The target is a DUF3127 domain-containing protein from Prevotellaceae.

Target sequence: MANTMTGRVLLIGNVEEIPSKSGGEPFKKRVVVLNCTHSNFGEVYENYPSFEFSGKHVDDPADFAVGEIVTISFALQGTKYQKSANDPVKYFNTISGYKIEKYQRGGQTQQQAPPPPQPQGVQSPAPQPGKDDDLPF

Starting minibinder sequence: SEAEEDALLYKNFLQMLEQLIHQLVEGAGEDEADVRRDYGKNLDAFWEYYKQYMKAFIKAEDAAKAAQ

The predicted pose of the binder on its target:
Amino acid sequence: MANTMTGRVLLIGNVEEIPSKSGGEPFKKRVVVLNCTHSNFGEVYENYPSFEFSGKHVDDPADFAVGEIVTISFALQGTKYQKSANDPVKYFNTISGYKIEKYQRGGQTQQQAPPPPQPQGVQSPAPQPGKDDDLPF
Amino acid sequence: SEAEEDALLYKNFLQMLEQLIHQLVEGAGEDEADVRRDYGKNLDAFWEYYKQYMKAFIKAEDAAKAAQ
């Protein structure tokens, strides 16, 4: 099952390069931020997820602009860190984007569906409690 | 020691990378050999980014606690 998020492009960051110390290729990365804010019962629920595109995917966002409605496919990775047994455990998430495409409604081969009722407050699934709890384990 | 911390971070980095590769292959349908080859090309640079990022984050957290 693919992890996807649909929203309006808020930011497309510049490509950053980290050089290799051993003669390998640089690591390239950039951030994309979506505005996934929505309203429910007159309340506004702000949501600005950020996605890191890197490696062969670093140029995927280059054809898009701020204000476009897109769907980003991503990999979510959690990291556990504990310096020593007497130190607190820390958990970090990374979100790696690997596909970005124009949002389409309806149709069978693309995410084509009727246009959302209010594109301004981009149409996301209803807010989920905490992180994604509906994925298989 | 610094060497022990780097070794722990490197182990965590490799575990993160394997899970990322798994998600790209299983979730995105990417070819495993291509993904592994691509990350192999920039592995050293990716590790340096991860190490610098994690050390900077941990340092900032420690400094915030010490500033009180």

All structures and outcomes here are computed predictions, untested by experiment.

## Mutant 1: F46N

Phe46, in the binder's second helix, rests against target Phe27. Does F46N compromise binding?

Prediction: No, modelled binding is about the same, and the starting design stays.

Asn46 still meets target Phe27, and binder Asp38 gains a salt bridge to target Lys56. An aromatic ring seems dispensable here.

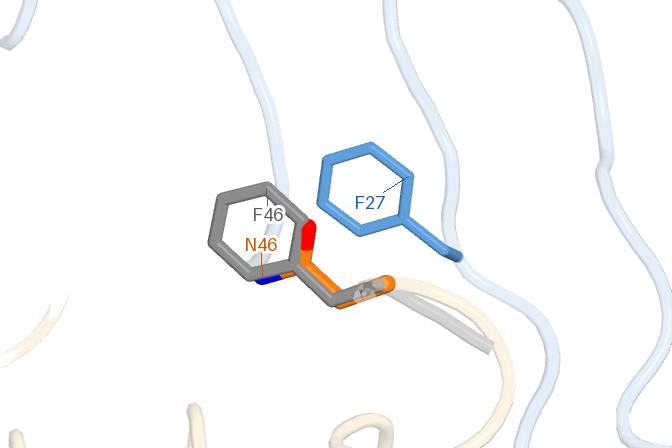
F46N beside target Phe27, with the old side chain gray, the new one orange and target residues blue. Only one of the repeated predictions is pictured each time, with dashes for its possible hydrogen bonds; the text counts only contacts that most of the models share.

## Mutant 2: Y49S

Tyr49, in the binder's second helix, touches target Ile18, Phe27, Lys29 and Glu52, hydrogen bonding to the last. How should Y49S compare with the starting design?

Prediction: Binding is expected to improve, making this the best design so far.

Ser49 keeps the Ile18 and Phe27 contacts, leaves Glu52 and hydrogen bonds to Lys29. A small hydroxyl-bearing side chain may fit this spot more comfortably than a bulky ring.

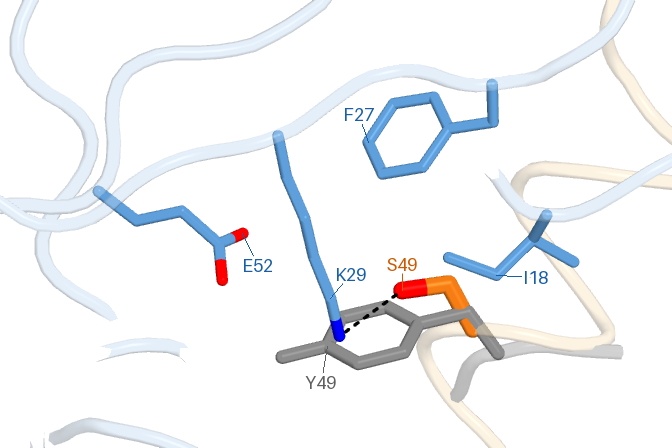
Y49S with target Ile18, Phe27, Lys29 and Glu52.

## Mutant 3: Q52R

Gln52, in the binder's second helix, has no consistent partner on the target. Does adding Q52R improve affinity?

Prediction: No, computed affinity holds steady, and the mutation is set aside.

Arg52 only grazes target Ile18, while binder Glu48 shifts its packing from target Lys21 to Ile18. The position may be too peripheral to matter much.

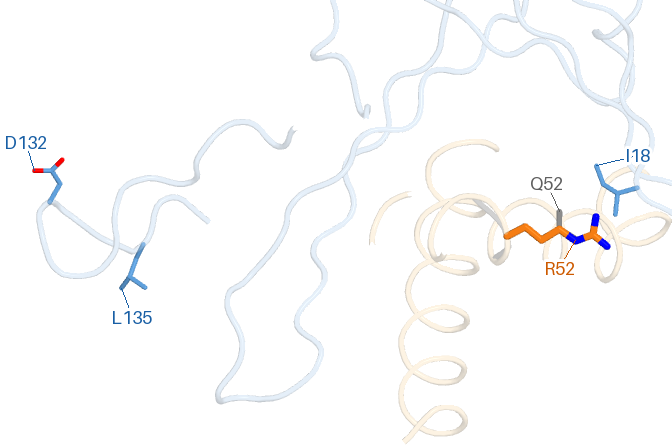
Q52R with target Ile18, Asp132 and Leu135.

## Mutant 4: M16L

Met16, in the binder's first helix, lies against target Gln77. Would M16L help the binder engage?

Prediction: No, it is expected to hinder engagement, so Met16 stays.

Leu16 touches target Thr79 instead. Binder Asn12 loses its contact with Thr79, and binder Gln19 parts from Gln77. Leucine is also hydrophobic, but its shorter, branched shape probably fits less well.

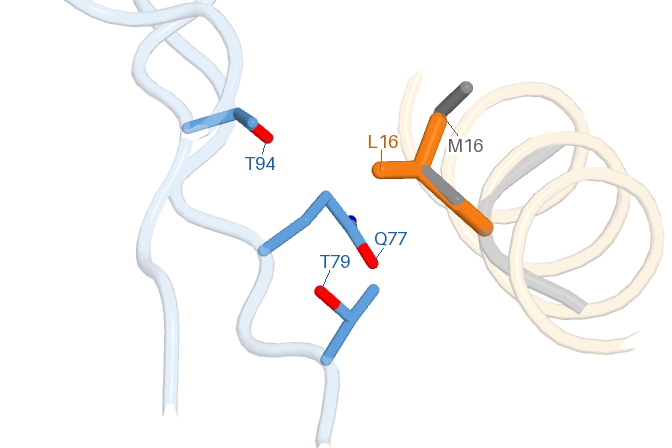
M16L with target Gln77, Thr79 and Thr94.

## Mutant 5: L9M

Leu9, in the binder's first helix, leans on target Tyr81. Does L9M compromise binding?

Prediction: Yes, modelled binding is weaker, and the mutation is dropped.

Met9 still reaches Tyr81, but the binder shifts position and its Asn12 loses contact with target Thr79. A branched side chain may brace against the ring better than flexible methionine.

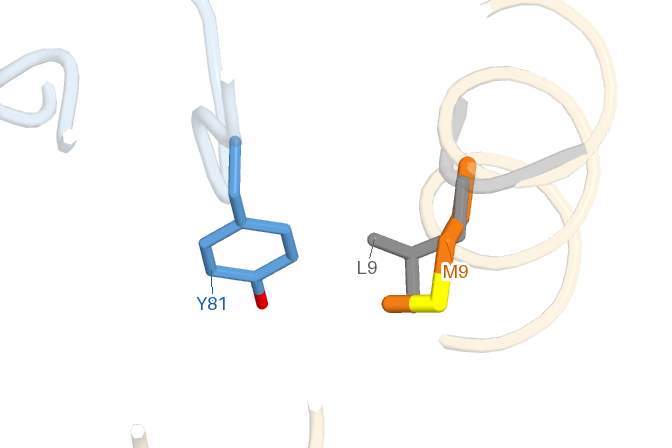
L9M beside target Tyr81, with the old binder laid onto the new pose.

## Mutant 6: A45V

Ala45, in the binder's second helix, nestles among target Ile18, Ser20, Pro26 and Phe27. How should A45V compare with the best design so far?

Prediction: Binding is expected to be severely impaired, so Ala45 stays.

No reliable bound arrangement emerges, leaving the new contacts unknown. Most likely, a hollow that suits alanine's methyl group has no room for valine's branches.

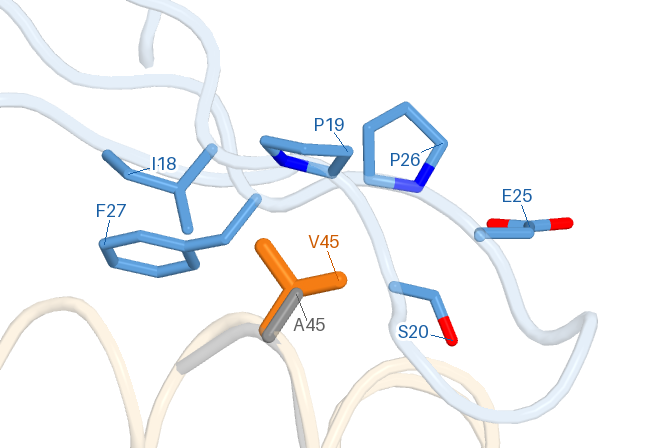
A45V laid onto the earlier design's pose, with target Ile18, Ser20, Pro26 and Phe27.

## Mutant 7: I58E

Ile58, in the binder's second helix, sits against target Tyr81 and Phe92. Does I58E improve affinity?

Prediction: No, computed affinity drops sharply, and Ile58 is retained.

This mutant cannot be placed on the target with confidence. A plausible cause is that glutamate gives up hydrophobic packing and puts a water-loving charge against aromatic rings.

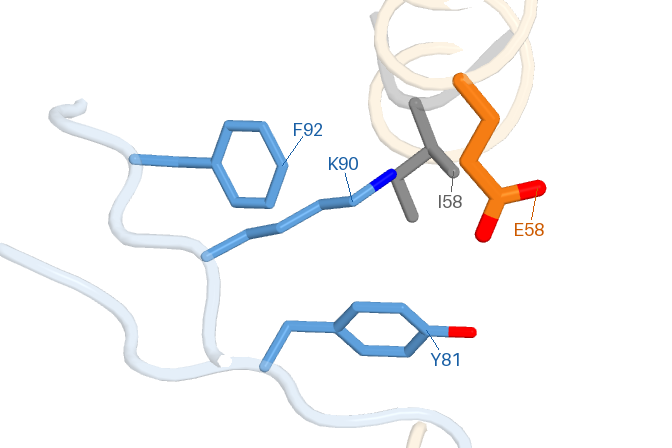
I58E laid onto the earlier design's pose, with target Tyr81, Lys90 and Phe92.

## Mutant 8: Y53E

Tyr53, in the binder's second helix, only brushes target Asn93 and Thr94. Would Y53E help the binder engage?

Prediction: Yes, it is expected to help, and Y49S/Y53E becomes the best design so far.

Glu53 forms a salt bridge with target Lys29, which apparently outweighs the nearby negative charge of target Glu52. New contacts elsewhere may contribute: binder Leu20, Asn42 and Ile58 meet target Gln77, Phe27 and Lys90, respectively.

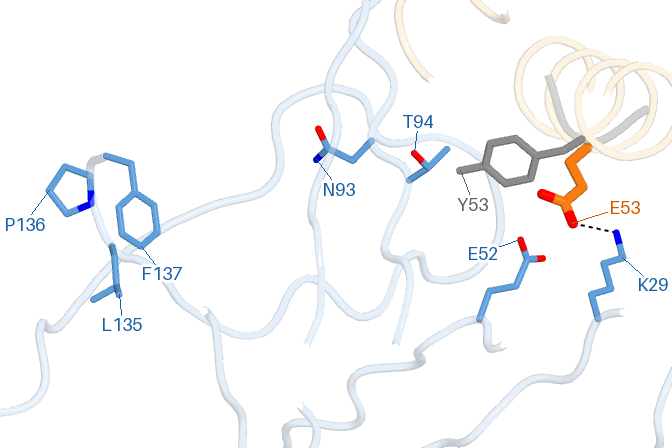
Y53E with target Lys29, Glu52, Asn93 and Thr94.

## Mutant 9: L20T

Leu20, in the binder's first helix, now rests on target Gln77. Does L20T compromise binding?

Prediction: Yes, modelled binding is badly compromised, so Leu20 stays.

Thr20 hardly reaches Gln77, and binder Glu48 moves its packing from target Lys21 to Ile18. Threonine is probably too short and polar to fill leucine's place.

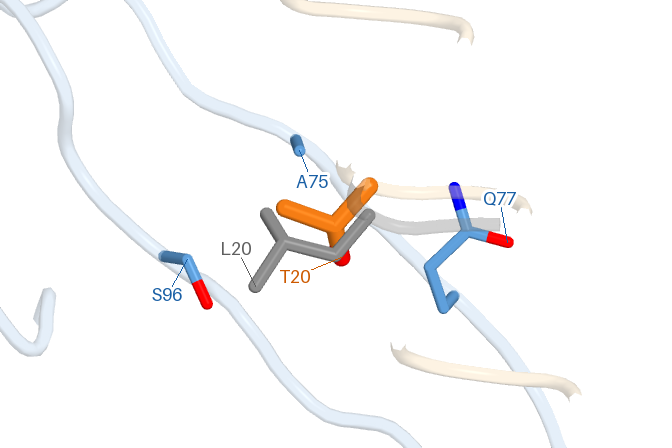
L20T with target Ala75, Gln77 and Ser96.

## Mutant 10: Q52R

Binder Gln52, now next to Glu53 in the second helix, still lacks a steady partner. What should Q52R do in the Y49S/Y53E design?

Prediction: Binding is expected to be comparable, and Gln52 is kept.

Arg52 makes a salt bridge to target Glu16 but also approaches the positive charge of target Lys29. Attraction and repulsion may roughly cancel, or this edge position may simply count for little.

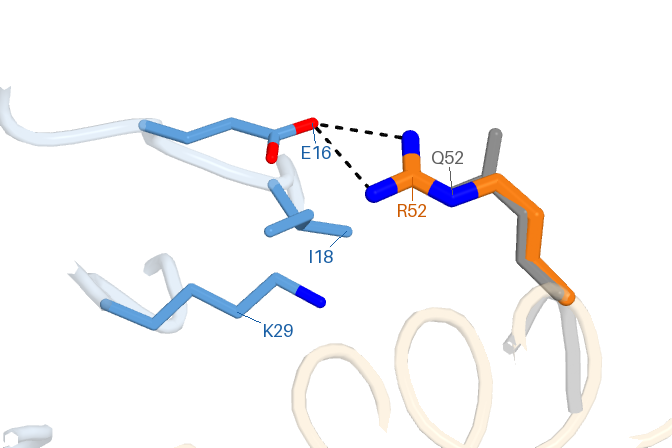
Q52R with target Glu16, Ile18 and Lys29.

## Mutant 11: M16T

In the best design so far, the first helix's Met16 touches both Gln77 and Thr94 of the target. Does M16T improve affinity?

Prediction: No, computed affinity drops, and the mutation is discarded.

Thr16 keeps both contacts, and binder Gln23 and Leu24 gain contacts with target Tyr98 and His57. However, binder Leu8 and Leu20 leave target Lys83 and Gln77, and Gln23 loses its hydrogen bond to target Leu76's backbone. The shorter side chain may change how the whole helix sits.

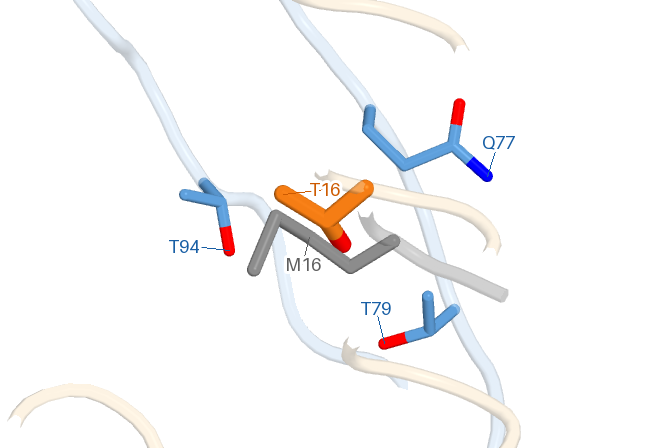
M16T with target Gln77, Thr79 and Thr94.

## Mutant 12: L20Y

A turn further along that helix, binder Leu20 contacts target Gln77. Would L20Y help the binder engage?

Prediction: No, it is expected to hinder engagement, and leucine remains.

Tyr20 lies against target Ala75 and Ser96 instead. Binder Gln23 loses its bond to target Leu76's backbone, and binder Asn42 leaves target Phe27. Together with L20T, this suggests a site sized for a medium, nonpolar side chain.

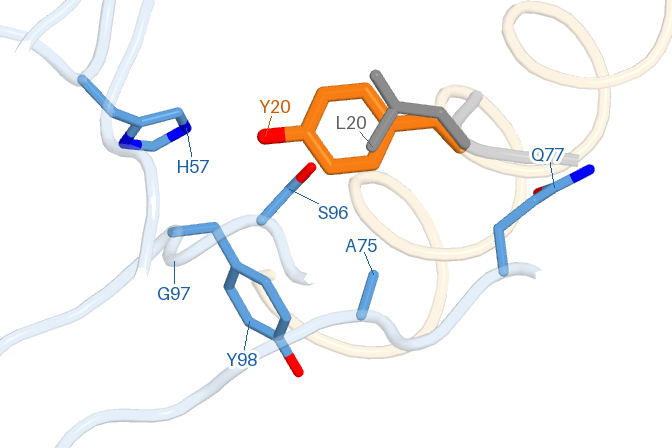
L20Y with target Ala75, Gln77, Ser96 and their neighbors.

## Mutant 13: D44S

Asp44, in the binder's second helix, hydrogen bonds to a target loop through Ser20, Ser22 and the backbone of Lys21 and Ser22. Does D44S compromise binding?

Prediction: Yes, modelled binding weakens, so Asp44 stays.

Ser44 merely skims those residues, and the hydrogen bonds disappear. Aspartate's carboxylate can accept several at once, a job that serine's shorter side chain probably cannot do.

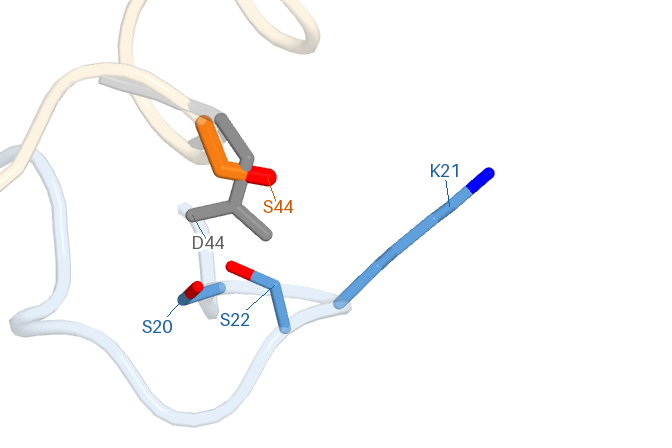
D44S with target Ser20, Lys21 and Ser22.

## Mutant 14: M16Q

Back in the first helix, binder Met16 offers a nonpolar surface to target Gln77 and Thr94. How should M16Q compare with the best design so far?

Prediction: Binding is expected to be much weaker, and the mutation is left out.

Gln16 hydrogen bonds with target Gln77, Thr79 and the backbone of Gly78, but leaves Thr94. Binder Gln19 and Leu20 lose touch with Gln77, and binder Gln23 loses its bond to target Leu76. The new bonds may not repay the lost packing and the cost of stripping water from an amide.

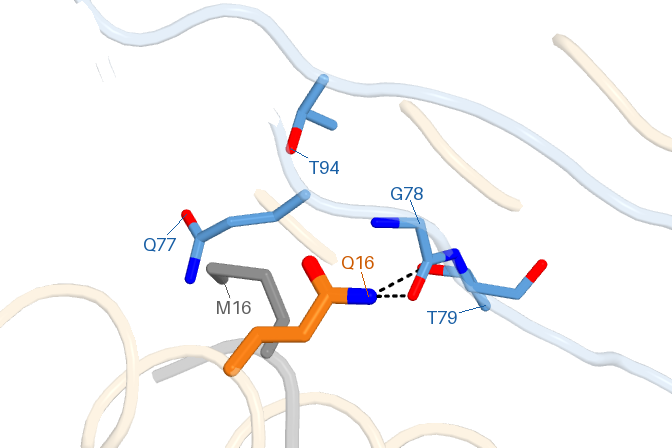
M16Q with target Gln77, Gly78, Thr79 and Thr94.

## Mutant 15: M16N

M16N puts a shorter amide where binder Met16 meets target Gln77 and Thr94. Does it improve affinity?

Prediction: No, computed affinity drops, and methionine stays.

Asn16 touches Gln77 and hydrogen bonds to target Thr79, which also gains contacts with binder Tyr50 and Met54. The Thr94 contact goes, and binder Gln19 parts from Gln77. All the replacements tried here point to a preference for methionine's long, flexible, nonpolar chain.

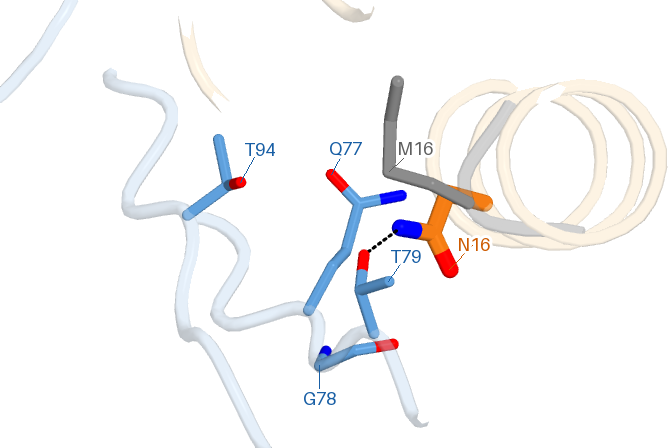
M16N with target Gln77, Gly78, Thr79 and Thr94.

## Mutant 16: L9I

Binder Leu9 sits against target Tyr81, and isoleucine would move its branch closer to the first helix's backbone. Would L9I help the binder engage?

Prediction: Yes, it is expected to help, and the mutation is carried forward.

Ile9 keeps the Tyr81 contact. Binder Asn12 and Gln23 gain hydrogen bonds to target Thr79 and Gln77, and binder Tyr50 meets target Phe92. In exchange, binder Glu5 and Ile58 lose packing with Tyr81 and Phe92, and binder Glu61 loses its salt bridge to target Lys90. Stiffer isoleucine may seat the helix better than leucine or methionine, though these mixed changes do not settle the reason.

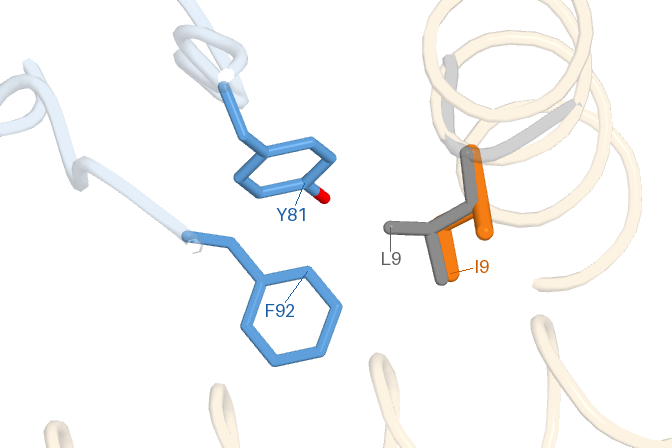
L9I with target Tyr81 and Phe92.

## What this target wants from a binder

The best design overall is L9I/Y49S/Y53E, predicted to bind far better than the start, with a confidently modelled interface.

Final sequence: SEAEEDALIYKNFLQMLEQLIHQLVEGAGEDEADVRRDYGKNLDAFWESYKQEMKAFIKAEDAAKAAQ

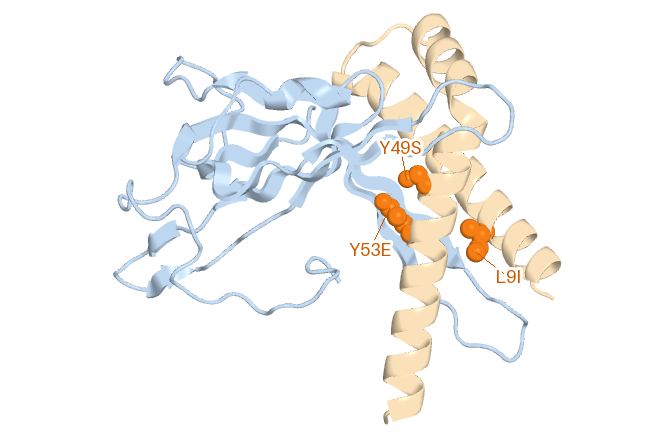
The final complex, with the target pale blue, the binder pale orange and the L9I/Y49S/Y53E side chains as orange spheres.

On the binder's first helix, the predictions favor nonpolar side chains of particular shapes: isoleucine at position 9 against target Tyr81, and methionine at 16 and leucine at 20 against target Gln77. Binder Asn12 and Gln23 add hydrogen bonds along the same stretch.

On the second helix, they favor aspartate at 44 to hold the target's Ser20 to Ser22 loop, with a small alanine at 45. Serine at 49 and glutamate at 53 give target Lys29 polar partners, while hydrophobic isoleucine at 58 suits target Tyr81. Binder positions 46 and 52 tolerate the mutations tried.

The predictions argue against added bulk at binder position 45, a negative charge at 58, a shorter side chain at 44, methionine at 9, and changes of shape or polarity at 16 and 20. In particular, they discourage trading well-fitted packing at 16 for extra hydrogen bonds.